A binder for this site on the bacterial flagellar protein FlbD faces a mixed chemical surface: a strand edge with backbone groups available for hydrogen bonding, beside a helix bearing alanine, valine, isoleucine and charged residues. Every binding outcome described here, like every structure, comes from computation rather than experiment.

FlbD target: MIRLSRFDGSTFYLNAEHIQAVESTPDTHILLTNGQRYVVRESAEEVAAAVIRYQREVRQPWHSGLTAYRGGLDRQS

Starting nanobody: DVQLVESGGGLVQPGGSLRLSCAASGDISGIDMMGWYRQAPGKQRELVATIVLERFIIYADSVKGRFTISRDNAKNTVYLQMNSLRPEDTAVYYCNAMRVLPSGGELNYWGQGTLVTVSS

Predicted complex (target, then binder):
Amino acid sequence: MIRLSRFDGSTFYLNAEHIQAVESTPDTHILLTNGQRYVVRESAEEVAAAVIRYQREVRQPWHSGLTAYRGGLDRQS
Amino acid sequence: DVQLVESGGGLVQPGGSLRLSCAASGDISGIDMMGWYRQAPGKQRELVATIVLERFIIYADSVKGRFTISRDNAKNTVYLQMNSLRPEDTAVYYCNAMRVLPSGGELNYWGQGTLVTVSS
């Protein structure tokens, strides 16, 4: 889940795995796979960063398949 | 380190099309986001389109429906197909890649930019 803000200042949690698309101007619109649309105060870049951080926190070292090479930045760089 | 090389810019008439390419090389395995920004003279750099975690795409509203971003993972190359170009699309287009560090910081990489001019 990622935490986002509505224009009235209230916060809500969104399942990042359900994001289908994001539109960035003038306001950030998030379209979910179920057809729901949210307008948020965060910029599109802030939404992207939140999703990336979420994905890194929930990645498991032993996950295989499509995400195996993206299973985190656990190798030394 | 990550190196980004853009190509495909040029002069085009209104209504025309261009395709930009950005080839990534170096330590690319940890890139979380890759796409395009643009900067018109006297303006701030703005997001045009980016691919996030190969999961979803962000488009600026001003380019939605006219521009399409795509990625060739085998070539580590991102493309921006620009159709129905308008004079207001005139800008230097920059390839951007971003990775999130384990510490939580962000590293951004930028190409040198490619000029797109839309003029009759």

Residues are numbered sequentially along each chain, without an antibody numbering scheme. In the starting model, the binder's CDR2 loop pairs with the target strand and reaches across to the helix, which CDR1 and CDR3 also touch. Each variant is made from, and compared with, the best design so far, called the template. All edits are in the binder.

## Variant 1

Once Tyr59→Trp/Val100→Ile/Gly104→Asp is in the sequence, predicted affinity is higher. In CDR3, Val100 rests against target Ile52 and Arg56, whereas the longer Ile100 spans target Ala49, Ile52 and Arg53 and keeps the backbone hydrogen bond to Arg56. Trp59 preserves the strand pairing with target Val22 and Ser24, and Asp104, like the glycine, only grazes target Arg53.

The pose also shifts: binder Met33 meets target Ala48 and Ile52, binder Leu101 gains a backbone hydrogen bond to target Arg53, and binder Leu53 leaves target Val51. Fuller coverage of the helix may explain the gain, but no edit is isolated. All three are carried forward.

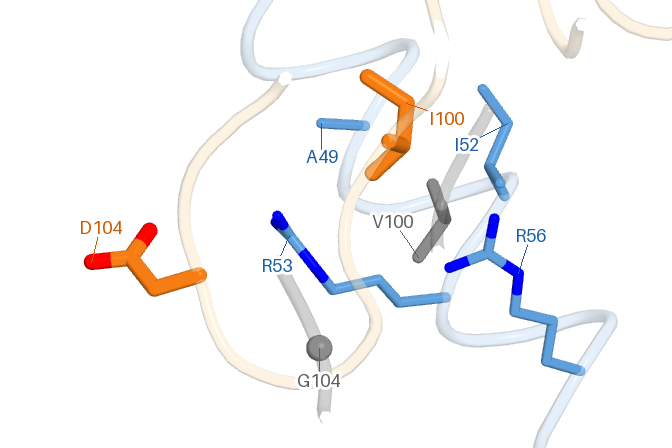
Val100→Ile/Gly104→Asp beside target Ala49, Ile52, Arg53 and Arg56, with old side chains gray, new ones orange and target residues blue. Here and below, any dashes link polar atoms that lie close in one sampled model; the text goes by what most predictions agree on, which may be fewer bonds.

## Variant 2

Carrying Asp32→Met/Phe56→His/Ile58→Ser, the binder is predicted to engage FlbD far less readily. No reliable pose emerges, so only the old contacts are known. Asp32 touches target Ile52 and forms a salt bridge with Arg56, Phe56 covers target Ile19, Val22 and Val51, and Ile58 covers target Val22 and Ala44. Removing a charge while making two hydrophobic contacts polar plausibly weakens both regions.

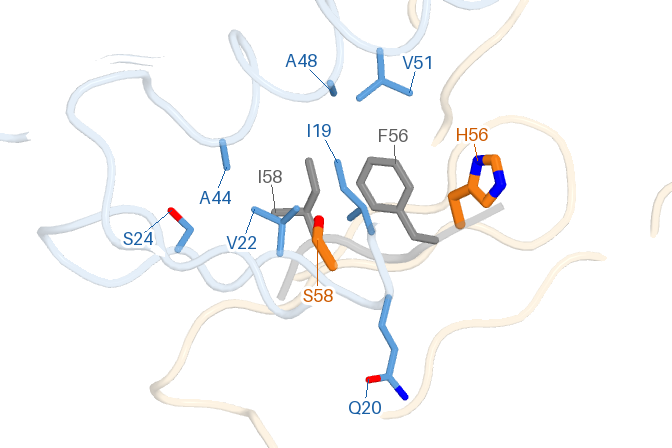
Phe56→His/Ile58→Ser laid onto the template's pose, near target Ile19, Val22, Ala44 and Val51.

## Variant 3

Gly105→Asp makes the nanobody bind better in the model. The glycine's backbone hydrogen bond to target Arg53 disappears, and Asp105 finds no lasting partner. Binder Asp104 gains a backbone bond to that arginine as Leu101 loses its own, while binder Leu53 regains target Val51 and binder Met33 leaves the helix. The benefit may be indirect, arising from loop shape or added negative charge near the target's arginines. Asp105 joins the template.

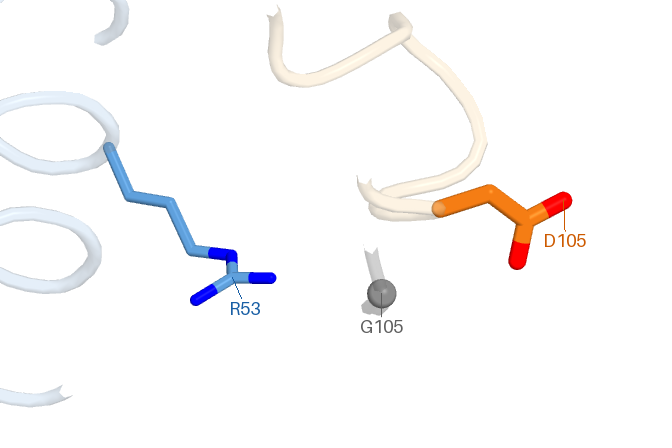
Gly105→Asp shown with target Arg53.

## Variant 4

If the binder is given Val52→Phe/Leu53→Met/Ile58→Phe, it is expected to bind far worse. In the template, binder Val52 sits on target Ala48 and Ile52, Leu53 on target Val51, Ile52 and Gln55, and Ile58 on target Val22 and Ala44. The variant cannot be placed with confidence. Since all three replacements remain hydrophobic, size or shape is the likelier problem, with two new rings perhaps crowding the helix.

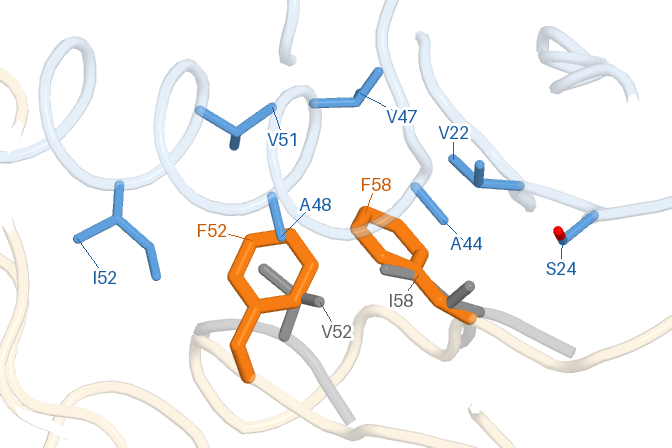
Val52→Phe/Ile58→Phe near target Val22, Ala44, Ala48 and Ile52.

## Variant 5

With Asp32→Asn/Ile100→Val in the sequence, computed affinity is lower. Asn32 still touches target Ile52 but, being neutral, loses the salt bridge to target Arg56. Val100 retains target Ile52 and the backbone bond to Arg56, yet no longer reaches Ala49 or Arg53. Either conservative edit could account for the decline.

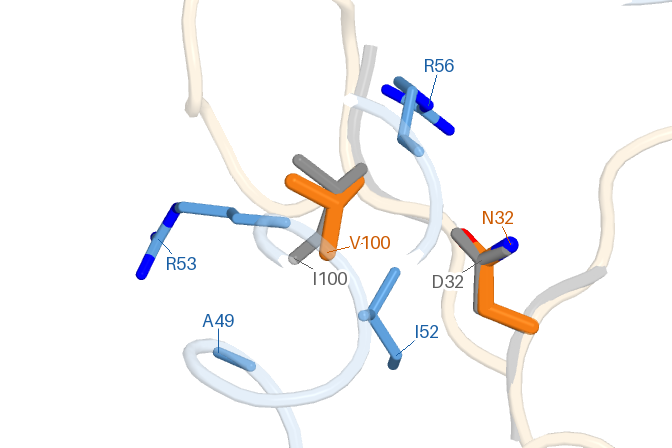
Asp32→Asn/Ile100→Val near target Ala49, Ile52, Arg53 and Arg56, with the template laid onto the variant's pose.

## Variant 6

Bearing Phe56→Glu/Asp104→Ser, the modelled binder associates with the target much less readily, and its placement is uncertain. Glutamate would bring a charge to target Ile19, Val22 and Val51, where the phenyl ring lies and where shedding water would probably be costly. Serine cannot reproduce the salt bridge that Asp104 makes with target Arg53 alongside its backbone bond. The two effects cannot be separated here.

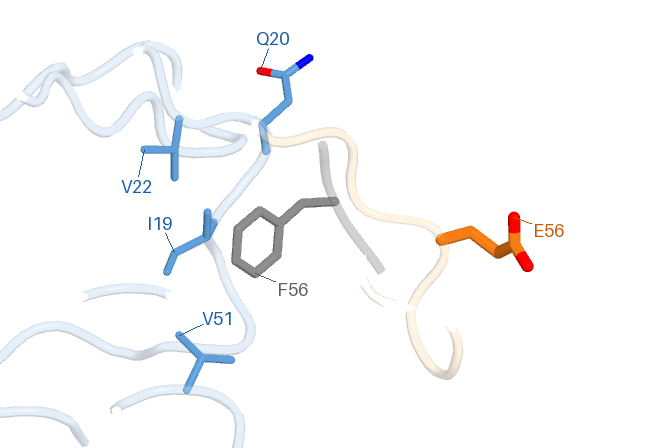
Phe56→Glu laid onto the template's pose, among target Ile19, Gln20, Val22 and Val51.

## Variant 7

Leu101→Thr leaves predicted binding about the same. Neither residue holds a persistent contact with FlbD from this CDR3 position, which may explain why a smaller, more polar side chain is tolerated. Binder Asp104 loses its backbone bond to target Arg53 without evident cost. The template keeps Leu101.

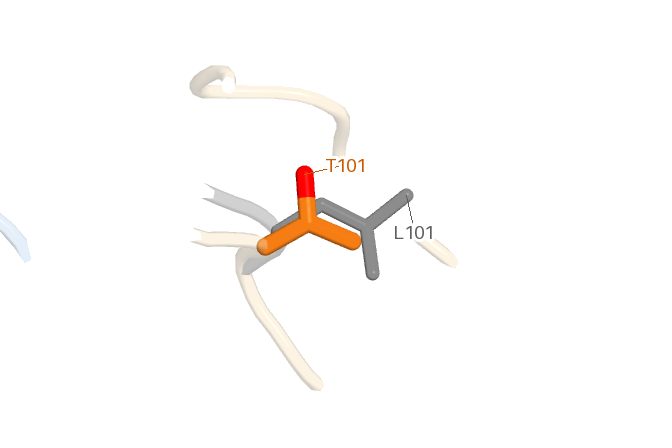
Leu101→Thr with the template laid onto the variant's pose and no target residue near enough to draw.

## Variant 8

Given Asp32→Leu/Arg55→Lys, the binder is expected to bind far worse. Leu32 preserves the contact with target Ile52 but forfeits the salt bridge to Arg56. Binder Arg55 donates hydrogen bonds to target Gln55 and the Ala16 backbone, whereas Lys55 merely brushes target Gln55, suggesting that positive charge alone does not replace the branched guanidinium group. Binder Ile100 and Asp104 also lose their hold on target Arg53, so the disturbance extends into CDR3.

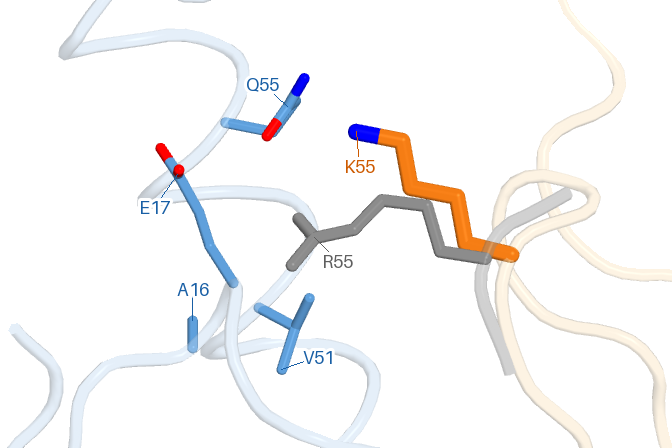
Arg55→Lys beside target Ala16, Glu17, Val51 and Gln55.

## Variant 9

Once Arg55→Ala/Ile58→Phe is introduced, predicted affinity is much lower, and the model settles on no dependable pose. Alanine lacks the arginine's hydrogen-bond donors for target Ala16 and Gln55. Phe58, also present in variant 4, may be too bulky for the space over target Val22 and Ala44, although neither variant tests it alone.

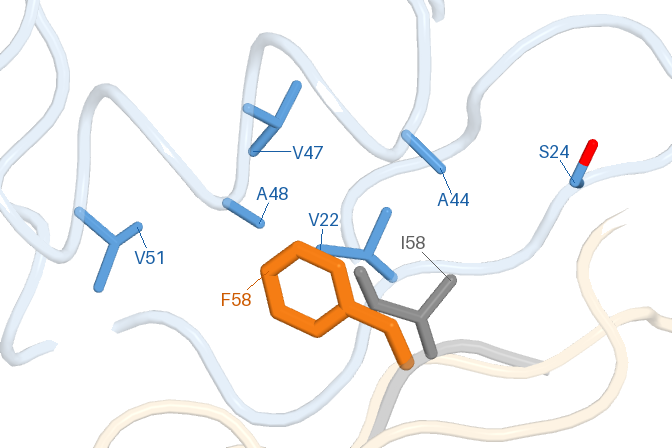
Ile58→Phe near target Val22, Ser24, Ala44 and Ala48.

## Variant 10

With Ile100→Asn, the binder is computed to bind far less readily. Asn100 keeps the contact with target Ile52 and the backbone bond to Arg56, but gives up Ala49 and Arg53. Hydrogen bonds from binder Tyr37 to target Glu45 and from binder Asp104 to target Arg53 also vanish, although binder Met33 returns to the helix. This single edit suggests that position 100 needs a substantial nonpolar side chain, for which its backbone bond is no substitute.

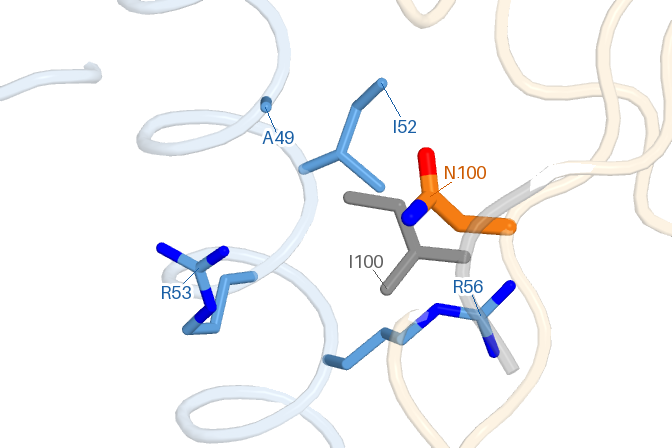
Ile100→Asn against target Ala49, Ile52, Arg53 and Arg56.

## Variant 11

Trp59→Tyr/Asp104→Gly, which restores two starting residues, makes predicted binding far worse. Tyr59 maintains the strand pairing with target Val22 and Ser24 but lacks an additional backbone hydrogen bond to Ser24. Gly104 retains the backbone bond to target Arg53 while losing the salt bridge. The missing charge pair is a plausible cause, though a contribution from the tryptophan cannot be excluded.

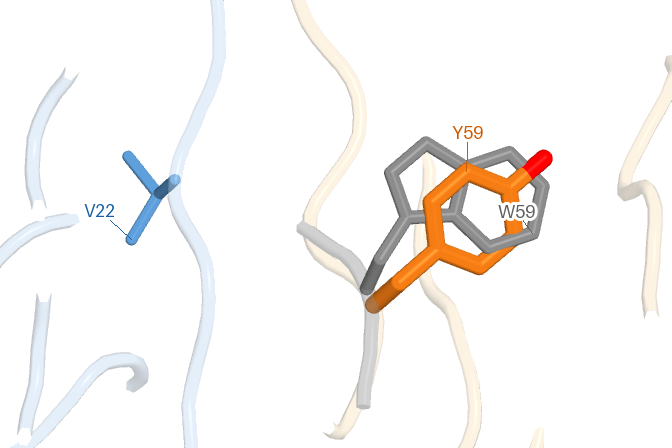
Trp59→Tyr shown with target Val22.

## Variant 12

If the binder receives Pro102→Asn, it is expected to bind worse. Proline only skims target Gln76, while asparagine forms a hydrogen bond to target Arg56. Binder Met33 gains target Ala48 and Ile52, and the backbone bond to target Arg53 passes from binder Asp104 to Leu101. These contacts do not explain the decline; proline may help by restraining the loop.

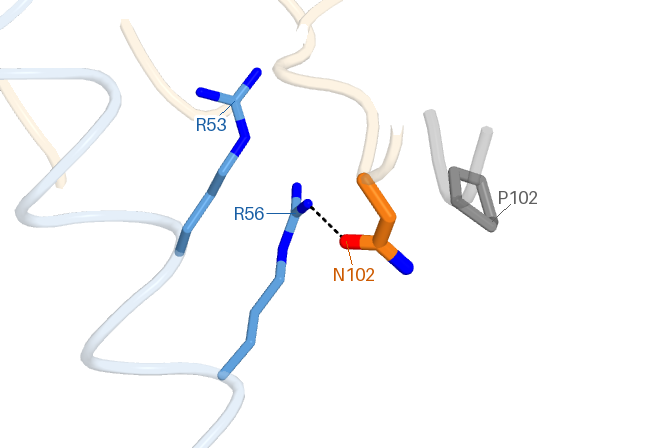
Pro102→Asn near target Arg53 and Arg56, with the template laid onto the variant's pose.

## Variant 13

With Ile58→Leu/Leu101→Thr in place, modelled affinity is higher. Leu58 keeps target Val22 and Ala44 and adds Ala48, apparently because branching one carbon farther out extends its reach without adding volume. Thr101 now makes a backbone hydrogen bond to target Arg56, where leucine has no stable contact. Binder Met33 gains target Ile52, and binder Asp104 loses its backbone bond to target Arg53.

Because Leu101→Thr alone changes little in variant 7, Leu58 is the likelier source of the gain, possibly in cooperation with Thr101. Both enter the template.

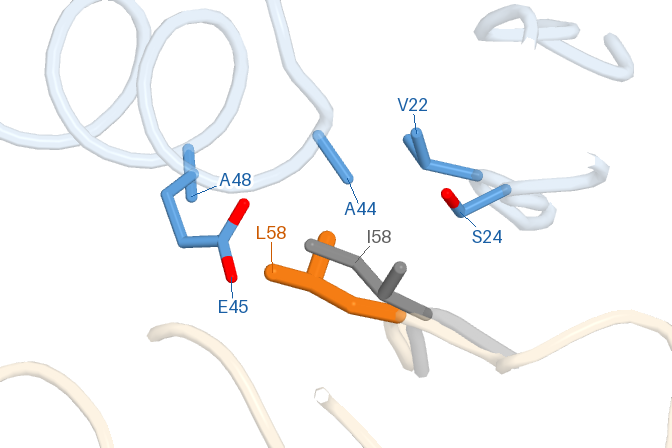
Ile58→Leu among target Val22, Ser24, Ala44, Glu45 and Ala48.

## Variant 14

Carrying Val52→Ile/Phe56→Tyr/Pro102→Gly, the binder is predicted to engage the target far less readily. Without a trustworthy pose, the reasons are tentative. Isoleucine adds bulk where valine meets target Ala48 and Ile52, and tyrosine brings a hydroxyl toward target Ile19, Val22 and Val51. Glycine replaces a proline that scarcely touches target Arg56, and may loosen CDR3.

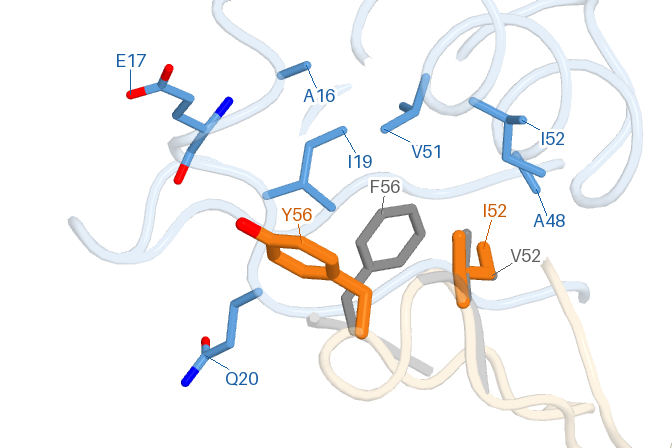
Val52→Ile/Phe56→Tyr laid onto the template's pose, near target Ile19, Ala48, Val51 and Ile52.

## Variant 15

Asp32→Asn/Phe56→Trp/Thr101→Ile makes computed binding far worse, again with no well-defined pose. In this template, Asp32 touches target Ile52 and Thr101 supplies a backbone bond to target Arg56, both of which the replacements could in principle retain. An oversized indole against target Ile19, Val22 and Val51 is therefore a reasonable, though unproven, explanation.

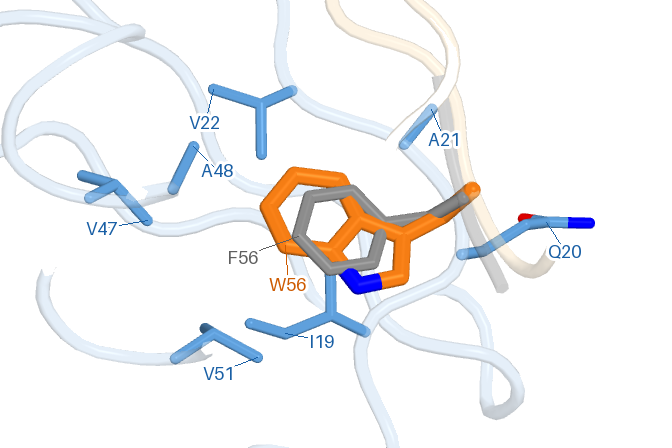
Phe56→Trp laid onto the template's pose, beside target Ile19, Val22, Val47 and Val51.

## Variant 16

Given Arg55→Gln/Phe56→Asn/Pro102→His, the binder is expected to bind far worse. Gln55 loses the hydrogen bond to the target Ala16 backbone and only grazes target Gln20 and Gln55. Asn56 exchanges packing against target Ile19, Val22 and Val51 for a hydrogen bond to the Ile19 backbone, probably poor compensation for the lost nonpolar burial. His102, like proline, makes only glancing contact with target Arg56.

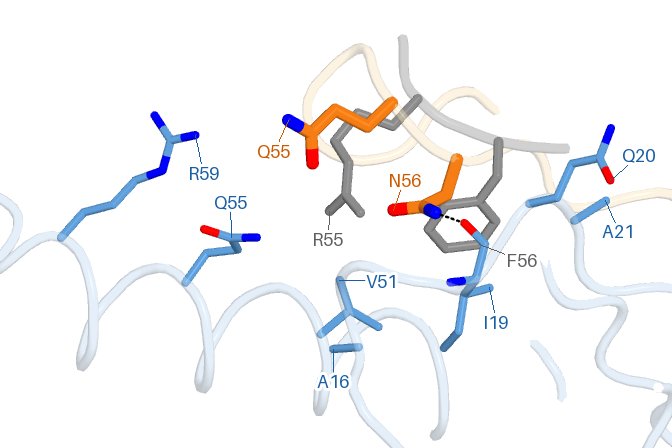
Arg55→Gln/Phe56→Asn near target Ala16, Ile19, Gln20, Val51 and Gln55.

## The resulting design

The best design overall is variant 13, which differs from the start by Ile58→Leu/Tyr59→Trp/Val100→Ile/Leu101→Thr/Gly104→Asp/Gly105→Asp. It is predicted to bind far better than the starting nanobody, with moderate confidence in the modelled interface.

Final sequence: DVQLVESGGGLVQPGGSLRLSCAASGDISGIDMMGWYRQAPGKQRELVATIVLERFILWADSVKGRFTISRDNAKNTVYLQMNSLRPEDTAVYYCNAMRITPSDDELNYWGQGTLVTVSS

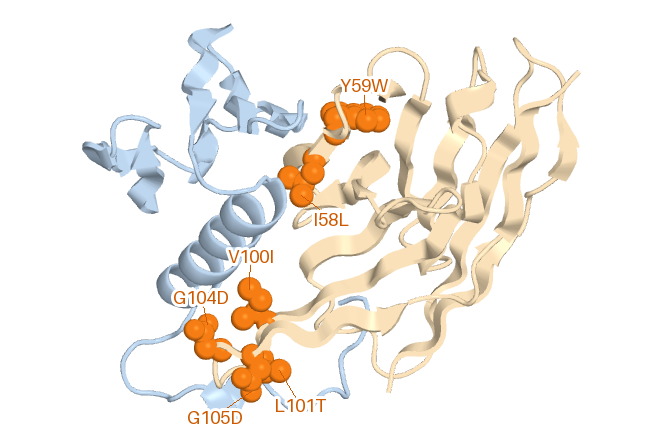
The final complex, with FlbD pale blue, the binder pale orange and side chains that differ from the start as orange spheres.

The predictions favor a CDR2 that pairs with target Val22 and Ser24 through the backbone of binder Ile57 and Trp59, supported by closely fitted hydrophobic side chains. These are Phe56 over target Ile19, Val22 and Val51, Leu58 over target Val22, Ala44 and Ala48, and binder Val52 and Leu53 along the helix. Binder Arg55 adds a hydrogen bond at the edge. Every variant altering position 32, 52, 55 or 56 fares worse, although always with accompanying edits.

In CDR3, the predictions favor Ile100 against the helix, proline at 102, and acidic residues near the target's arginines. Asp104 forms salt bridges with target Arg53 and Arg56, binder Glu106 pairs with target Arg53, and Asp105 appears to help indirectly. The changes to avoid are a polar residue at 100, loss of Pro102 and, less certainly, polar or larger residues at 56 and 58, added bulk at 52, and removal of Asp32, Arg55 or Asp104.